Client: Which surface does this nanobody cover on its target, an OmpA family protein from Rhodocyclales?

The target: MKLVQRCGIAATVLLLAACGQAPVRTTGQADAVSPVAQEEKALPPVADKPSEAQIMAQVNLDNSVFFPAGGTELDAASLKRLAALAERLKAMEEGIVTLHGYTDHLGSPSYNLAIAEQRVNAVATALRRNGIAATQIRRNAVGSERVPAACRSVQCRRLMRRVELVFGE

The starting binder: QLQLVETGGGLVKPGGSLRLSCVVSGFSLDDYGMAWVRQAPGKELEWVSSILTFLGASYYEDSVKGRFTISTDNAKNTLYLQMSSLKPEDTAVYYCARNVNFRLNYYYWGQGTQVTVSS

Here is the predicted structure of the unmutated complex.
């Protein structure tokens, strides 16, 4: 194994690559973080017949809480997530959140709208209990109206049964 | 301070196996979607796999399904990618990341770990 040679003609001190567990910066000229897509990319336009993978890709995992089929109660994990989301909202200047309630496509449209409303109400109540004022919370129960027909697998339907929080509206 | 450290990469022959590890500090894996993404030379970032522990669900890109397994050890706050039946096209730098949208937005803080699949 050849050792990395340290021959400096350049005046800049380089951060050496190292082996082992710790992150390693390989050049002193590149103090930049790793190639990171930290900026939110624009979502691709939804095709007329989107694939299941494209449908699932539209879900914001960080800003959603999820429900079992027909369920409207928040479990302990969801309450913990909402407490963290409430802290993010409190840190925002003029913090407004819109709650979008979704279901999968199973069941009647009117039943699904009622489920979506109950989900949104449960999330709003949890946010209120975490110190968010009612005037900061907007509600939009969507139900199944915008769930594409291609979302048929168990995996896809799990992602549809949610309340998604949209900040800044 | 958030930190993600990837390890376990290396040189392997086609058909071989590797296990990647990502030690996470600064947040709990239970609270967020976690992903493995990769970047082959001259290519854009490509989503590989996600695990949503709060849902008990794991997801895979079609080309790795059945060959790769994503998992967590929450006691160690560590994310894993077990890779088997490796192919030359799996050659890339692999990053662990916090998954914001299913495949579109990530946070990650490591340099990644190089996986090279070559004869």
């Amino acid at each position: 194994m050849k050792l990395v040679q340290r021959c400096g003609i350049a005046a800049t001190v380089l951060l050496l690559a190292a082996c082992g567990q710790a992150p390693v910066r390989t050049t002193g000229q590149a103090d930049a973080v790793s190639p990171v897509a930290q900026e939110e990319k624009a979502l691709p336009p939804v095709a007329d017949k989107p694939s299941e993978a494209q449908i699932m890709a539209q879900v914001n995992l960080d800003n959603s809480v999820f429900f079992p089929a027909g369920g409207t109660e928040l479990d302990a994990a969801s309450l913990k997530r909402l407490a963290a989301l409430a802290e993010r909202l409190k840190a925002m200047e003029e913090g407004i959140v819109t709650l979008h309630g979704y279901t999968d496509h199973l069941g009647s449209p009117s039943y699904n709208l009622a489920i979506a409303e109950q989900r949104v109400n449960a999330v709003a109540t949890a946010l209120r209990r975490n110190g968010i004022a009612a005037t900061q919370i907007r509600r939009n129960a969507v139900g199944s109206e915008r769930v594409p027909a291609a979302c048929r697998s168990v995996q896809c339907r799990r992602l549809m049964r949610r309340v998604e929080l949209v900040f800044g509206e | 301070q958030l930190q993600l450290v990837e390890t376990g990469g290396g040189l392997v022959k086609p058909g071989g196996s590797l296990r990647l590890s990502c030690v996470v500090s600064g947040f709990s894996l239970d609270d967020y979607g976690m992903a493995w993404v990769r970047q082959a030379p001259g290519k854009e970032l490509e989503w590989v796999s996600s695990i949503l522990t709060f849902l008990g669900a794991s997801y895979y890109e079609d080309s790795v399904k059945g060959r790769f397994t994503i998992s967590t050890d929450n006691a160690k706050n560590t994310l894993y990618l077990q890779m088997s039946s490796l192919k030359p096209e799996d050659t890339a730098v692999y990053y662990c990341a916090r998954n914001v949208n299913f495949r579109l937005n990530y946070y990650y803080w490591g340099q990644g770990t190089q996986v090279t699949v070559s004869s």

Consultant: It covers a patch of loops, helices and a strand, where the target's hydrophobic Met56, Leu61, Phe66 and Leu159 lie alongside charged Asp62, Lys80 and Arg81. The binder's CDR1 meets the positive charges, CDR2 rests on the hydrophobic residues, and CDR3 follows the loop around target Leu61. Numbering is sequential along each chain, not an antibody scheme. Every structure and binding outcome here is computed, not measured.

Client: Call the best design so far the reference. I'm deciding whether to order Val100→Gly with Tyr108→Glu. Does it bind better or worse than the start?

Consultant: Worse; predicted binding drops. In CDR3, Val100 forms a backbone hydrogen bond with target Leu61, and Tyr108 rests against target Pro35. The variant has no reliable placement. Glycine may loosen the loop and glutamate may suit proline poorly, but the swaps aren't separated.

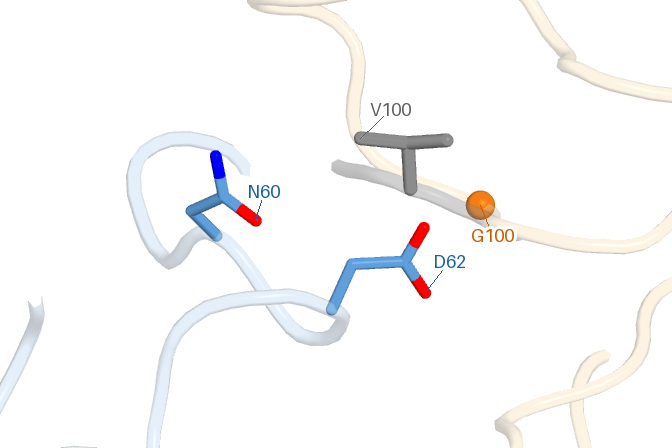
Val100→Gly on the earlier pose near target Asn60 and Asp62, with the old side chain gray, the new orange and target residues blue. Only one of the repeated predictions is pictured each time, with dashes for its possible hydrogen bonds; the text goes by what most predictions agree on, which may be fewer bonds.

Client: Phe102→Tyr: keep or toss, binding-wise?

Consultant: Toss; modelled binding worsens. This CDR3 phenylalanine lies against target Met56 and Leu61, its backbone bonded to target Val59. With tyrosine, no dependable pose emerges. The added hydroxyl may be costly in such nonpolar surroundings.

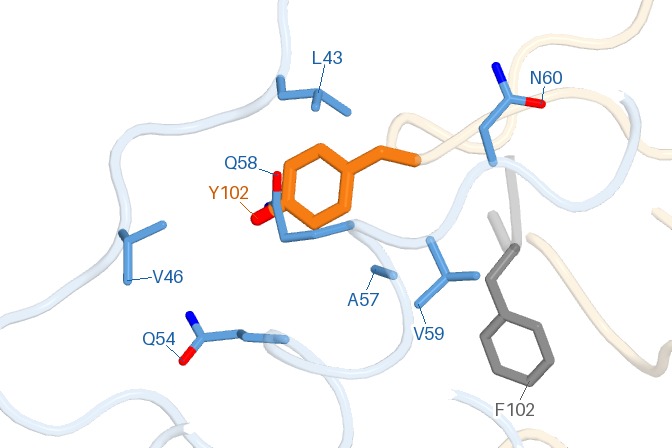
Phe102→Tyr on the earlier pose, with target Leu43, Val46, Gln54 and Ala57 through Asn60.

Client: Is Leu52→Phe with Arg98→His a stronger binder?

Consultant: No, it's predicted to be weaker. Leu52 in CDR2 contacts target Leu61, while Arg98 in CDR3 forms a salt bridge with target Asp62. The new contacts are uncertain. A rigid ring could crowd the first site, and the shorter, mostly neutral histidine could lose the charge pairing.

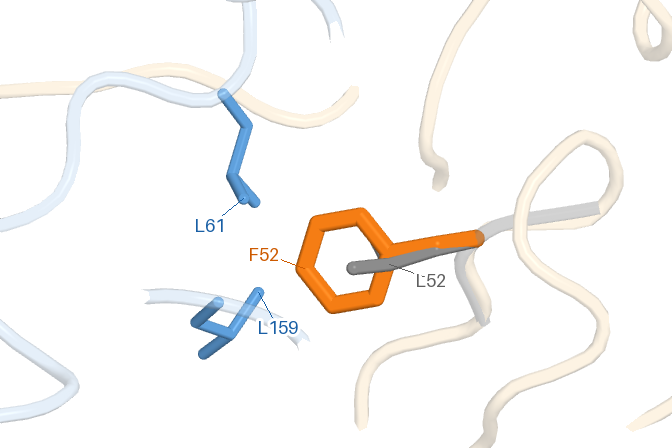
Leu52→Phe on the earlier pose, beside target Leu61 and Leu159.

Client: Could Asn101→Thr with Tyr106→Ser boost binding?

Consultant: No, the pair is expected to reduce it. Both CDR3 residues make only glancing contact, Asn101 with target Leu43 and Ala57 through Leu61, Tyr106 with target Ala37 and Gln38. The variant can't be placed confidently, and such light contacts don't explain the loss.

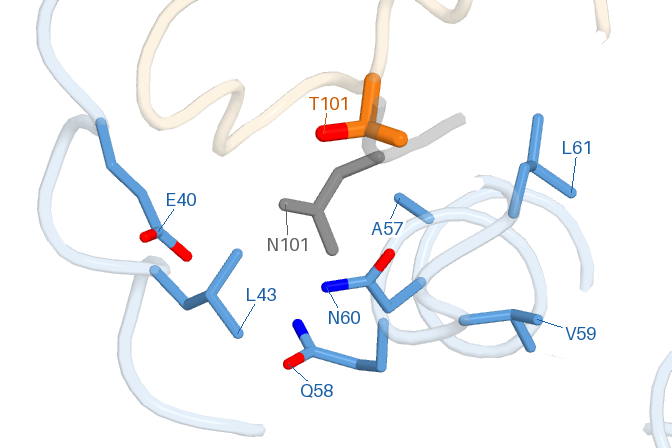
Asn101→Thr on the earlier pose, with target Glu40, Leu43 and Ala57 through Leu61.

Client: Does Asp31→Glu reduce binding?

Consultant: Yes, in the prediction it does. Asp31 in CDR1 makes a salt bridge with target Lys80 and a backbone hydrogen bond to target Arg81. Glutamate keeps the charge yet leaves the pose unresolved, suggesting that side-chain length matters too.

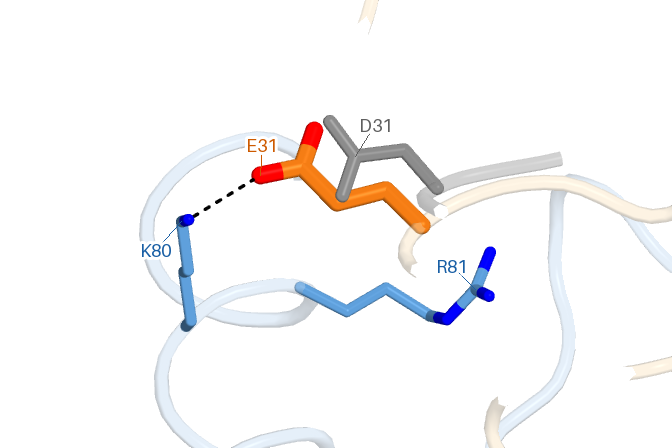
Asp31→Glu beside target Lys80 and Arg81.

Client: Tag Val100→Phe as better, worse or tie.

Consultant: Worse, as computed. Valine's bond to target Leu61 runs through the backbone, so phenylalanine could in principle keep it, but no convincing arrangement results. The bulky ring may fit poorly against this target loop.

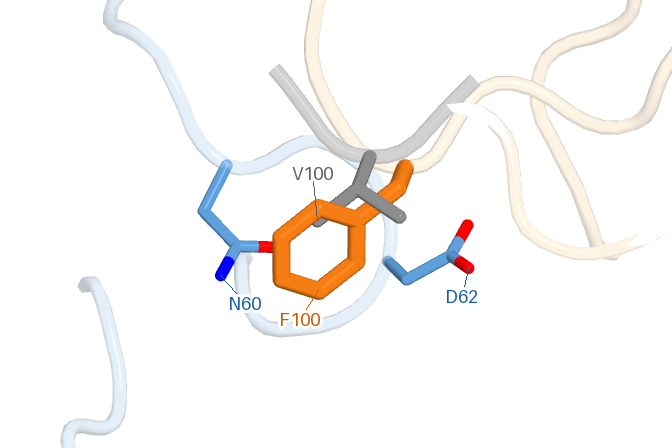
Val100→Phe beside target Asn60 and Asp62.

Client: Suppose I order Tyr32→Arg. Is it better or worse than the reference?

Consultant: Worse; expected binding falls, so the start remains the reference. Tyr32 in CDR1 only brushes target Asp62 and Arg81. Arginine's placement is unclear, though repulsion from that target arginine is a possible cause.

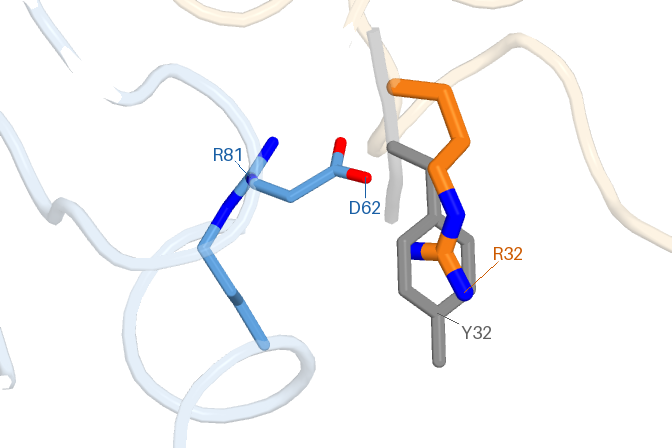
Tyr32→Arg near target Asp62 and Arg81.

Client: Ser28→Thr with Leu55→Ile: keep or toss?

Consultant: Keep; predicted binding improves, and both swaps enter the reference. Position 28 in CDR1 has no lasting target contact either way. In CDR2, Ile55 retains leucine's contact with target Phe66 and adds target Arg158. The binder shifts, bringing its Ala57 against that arginine and taking framework Gln111 off target Arg25. Isoleucine's branching may fit better, although this trial doesn't isolate it.

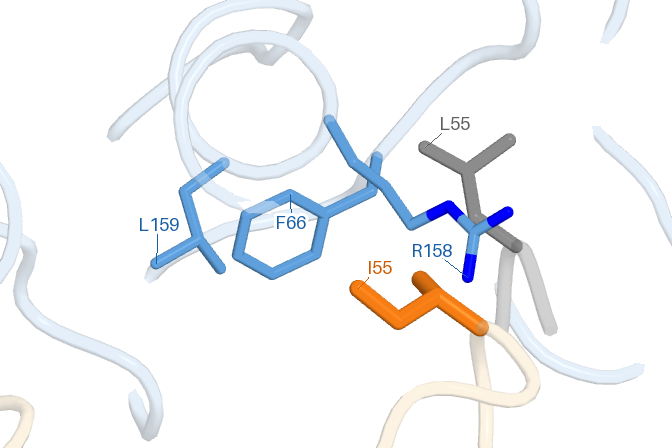
Leu55→Ile with target Phe66, Arg158 and Leu159.

Client: Does Asp31→Thr with Tyr32→Arg make a stronger binder?

Consultant: No, a far weaker one by prediction. Threonine can't reproduce Asp31's salt bridge to target Lys80, and Tyr32, which grazes target Asp62, takes a swap that has already fared poorly alone. No trustworthy pose remains. Making CDR1 more positive plausibly works against it near target Lys80 and Arg81.

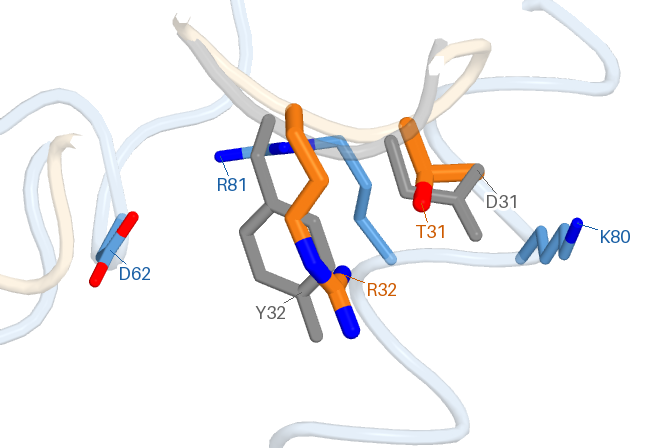
Asp31→Thr and Tyr32→Arg on the earlier pose, with target Asp62, Lys80 and Arg81.

Client: Could Phe102→Leu with Tyr106→Phe boost binding?

Consultant: Yes, a boost is predicted, and the pair carries forward. In the reference, Phe102 touches target Met56, Ala57, Leu61 and Leu159 and bonds to the Val59 backbone; Leu102 keeps only Met56. Position 106 goes from no steady contact to skimming target Val24. As the pose moves, binder Asp31 settles against target Lys80, binder Asn101 bonds to target Ala57's backbone, and binder Arg103 meets target Ala53. The smaller leucine may let its neighbors seat better, but neither swap can take sole credit.

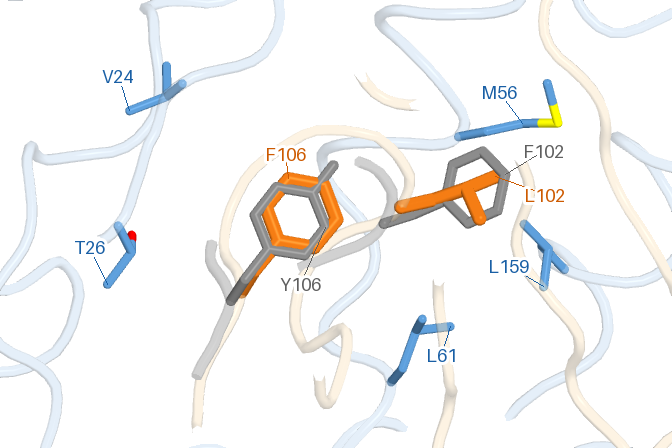
Phe102→Leu and Tyr106→Phe, the old binder overlaid on the new pose, with target Val24, Thr26, Met56, Leu61 and Leu159.

Client: Does Arg98→Tyr with Asn99→Glu reduce binding?

Consultant: Yes, computed binding falls sharply. In CDR3, Arg98 pairs with target Asp62, and Asn99 lightly touches target Leu61. The variant's contacts can't be assigned, but removing a positive charge and adding a negative one near that aspartate could turn attraction into repulsion.

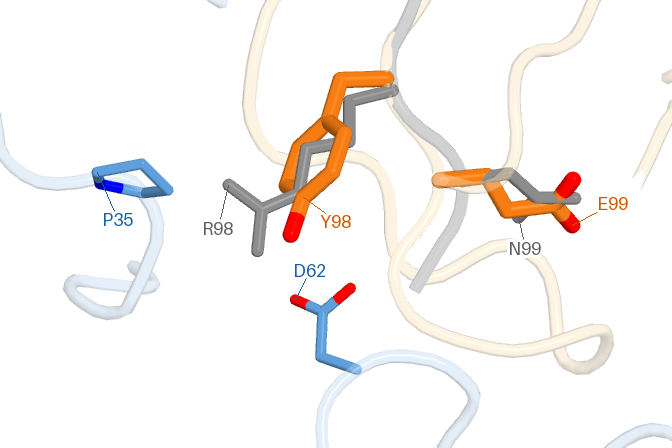
Arg98→Tyr and Asn99→Glu on the earlier pose, with target Pro35 and Asp62.

Client: Better, worse or tie for Gly56→Arg?

Consultant: A predicted tie, so glycine stays. The pose shifts, yet either residue at this CDR2 position hydrogen-bonds to target Arg158 through its backbone. That may be why the side chain makes so little difference.

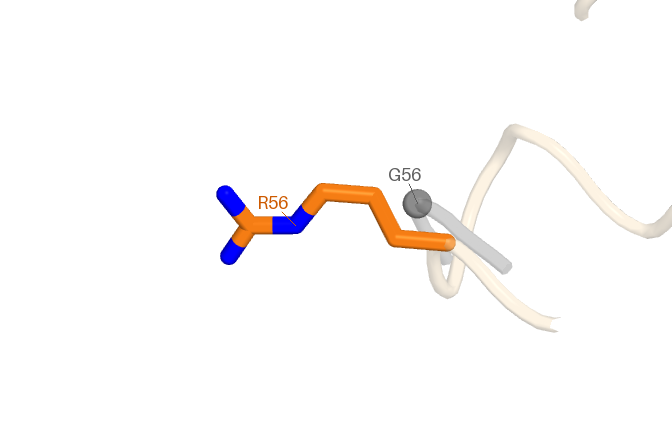
Gly56→Arg, with no target residue close enough to draw.

Client: I'm weighing an order for Leu52→Tyr. Does it bind better or worse?

Consultant: Far worse, as modelled. Leucine sits against target Leu61, whereas tyrosine yields no credible pose. Together with the earlier paired trial containing phenylalanine here, this suggests little room for an aromatic ring.

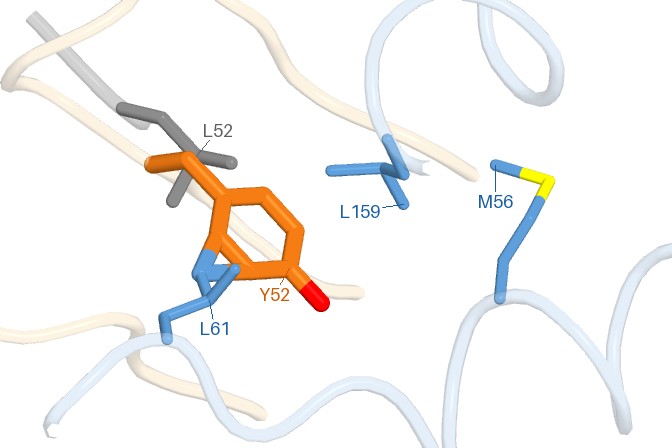
Leu52→Tyr with target Met56, Leu61 and Leu159.

Client: Asn101→Arg: keep or toss?

Consultant: Keep; computed binding improves, making this the reference. Asparagine touches target Leu43 and bonds to the target backbone at Ala57 and Val59. In a shifted pose, arginine keeps Leu43, lies along target Asn60, bonds to target Gln58's backbone and forms a salt bridge with target Glu40. Its long stem and charged tip seem suited to this mixed surface.

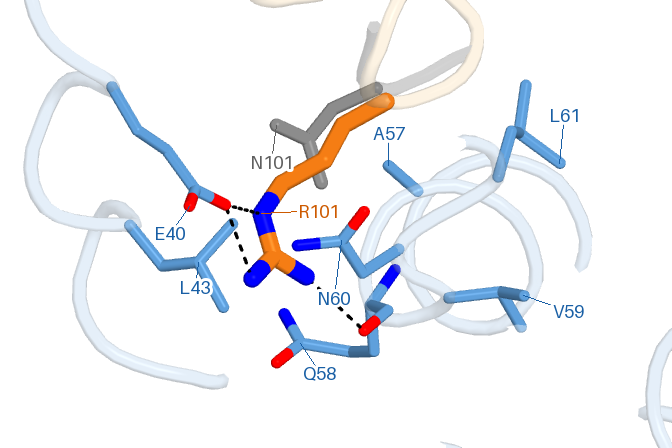
Asn101→Arg with target Glu40, Leu43 and Ala57 through Leu61.

Client: Is Arg101→Ser with Leu102→Trp stronger?

Consultant: No, it's expected to be much weaker. Serine lacks arginine's reach toward target Glu40 and Leu43, while tryptophan puts a large ring where leucine meets target Met56. The binder's position becomes uncertain; lost contacts, crowding or both could be responsible.

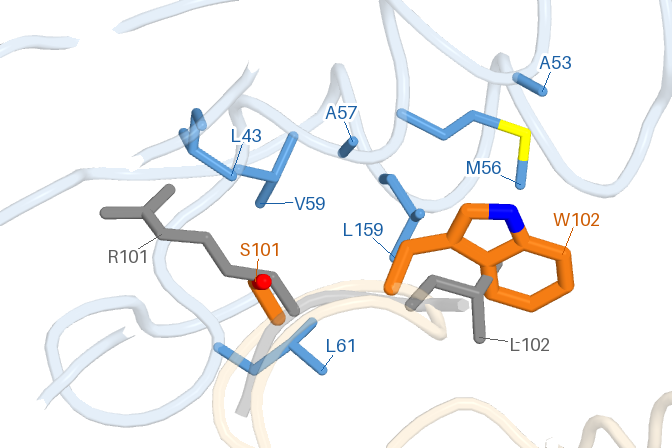
Arg101→Ser and Leu102→Trp with target Leu43, Ala53, Met56, Ala57, Val59, Leu61 and Leu159.

Client: Could Val100→Asn with Asn105→Glu boost binding?

Consultant: Yes, modelled binding rises, and both join the reference. Val100 bonds to target Leu61's backbone and leans on target Asp62. Asn100 rests against target Asn60 and Asp62, hydrogen-bonding to Asn60 and the backbones of Leu61 and Asp62. Further along CDR3, Asn105 skims target Glu40 and Lys41, whereas Glu105 has no steady partner.

The pose also shifts. Binder Ile55 gains target Leu159, and binder Tyr107 bonds to target Asp62, which loses its salt bridge with binder Arg98. Binder Phe54 and Tyr59 leave target Arg81 and Leu159, respectively. A small amide matching a polar loop is a plausible explanation, though the swaps aren't tested apart.

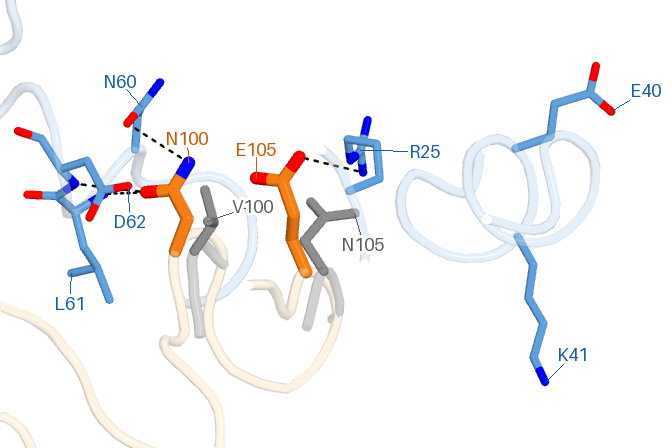
Val100→Asn and Asn105→Glu with target Arg25, Glu40, Lys41 and Asn60 through Asp62.

Client: Does Arg101→Gln reduce binding?

Consultant: Yes, a drop is predicted, so arginine stays. In the reference it contacts target Leu43, Asn60 and the Gln58 backbone, now without the Glu40 bridge. Glutamine retains only Leu43. As the binder moves, its Asn100 loses target Asn60 and its Ile55 loses target Leu159, although its Phe54 regains target Arg81 and Asn100 pairs backbones with target Leu61. Arginine's reach may help hold the wider arrangement.

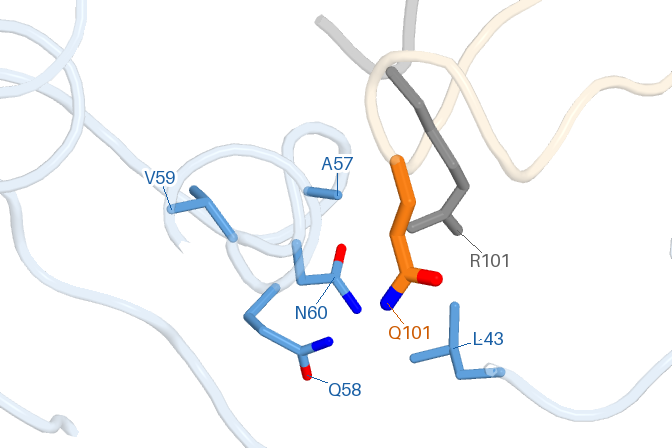
Arg101→Gln with target Leu43 and Ala57 through Asn60.

Client: Which design comes out best overall?

Consultant: The one carrying Ser28→Thr, Leu55→Ile, Val100→Asn, Asn101→Arg, Phe102→Leu, Asn105→Glu and Tyr106→Phe. It's predicted to bind far better than the start, with moderate confidence in the interface.

Its sequence: QLQLVETGGGLVKPGGSLRLSCVVSGFTLDDYGMAWVRQAPGKELEWVSSILTFIGASYYEDSVKGRFTISTDNAKNTLYLQMSSLKPEDTAVYYCARNNRLRLEFYYWGQGTQVTVSS

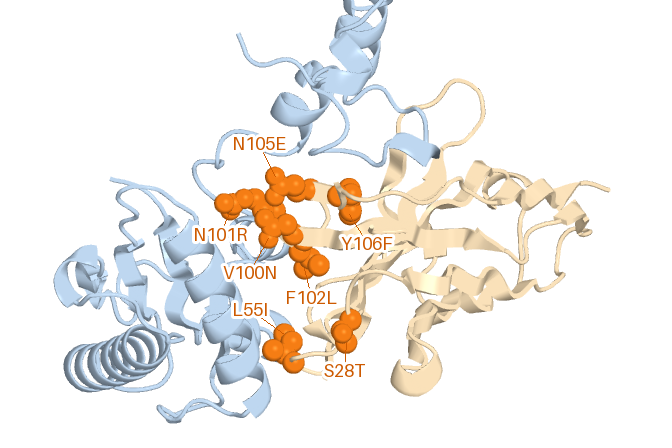
The final complex, target pale blue and binder pale orange, with side chains that differ from the start as orange spheres.

Client: So what does this target want from a binder?

Consultant: In CDR1, the predictions favor a short acid, Asp31, facing target Lys80. In CDR2, they favor aliphatic Leu52 on target Leu61, Phe54 and Ile55 on target Phe66, and Tyr59 on target Met56 and Gln155. In CDR3, they favor a small amide at 100 for the target's Asn60 to Asp62 loop, a long arginine at 101 reaching target Leu43 and Gln58, and a modest hydrophobic residue at 102 on target Met56. The choices at 55, 100 and 102 come from paired swaps, so they're less certain.

The predictions argue against aromatic rings at binder positions 52 and 100, tyrosine or tryptophan at 102, shorter side chains at 101, a more positive CDR1, and a more negative pair at 98 and 99, though several of those warnings also rest on paired swaps.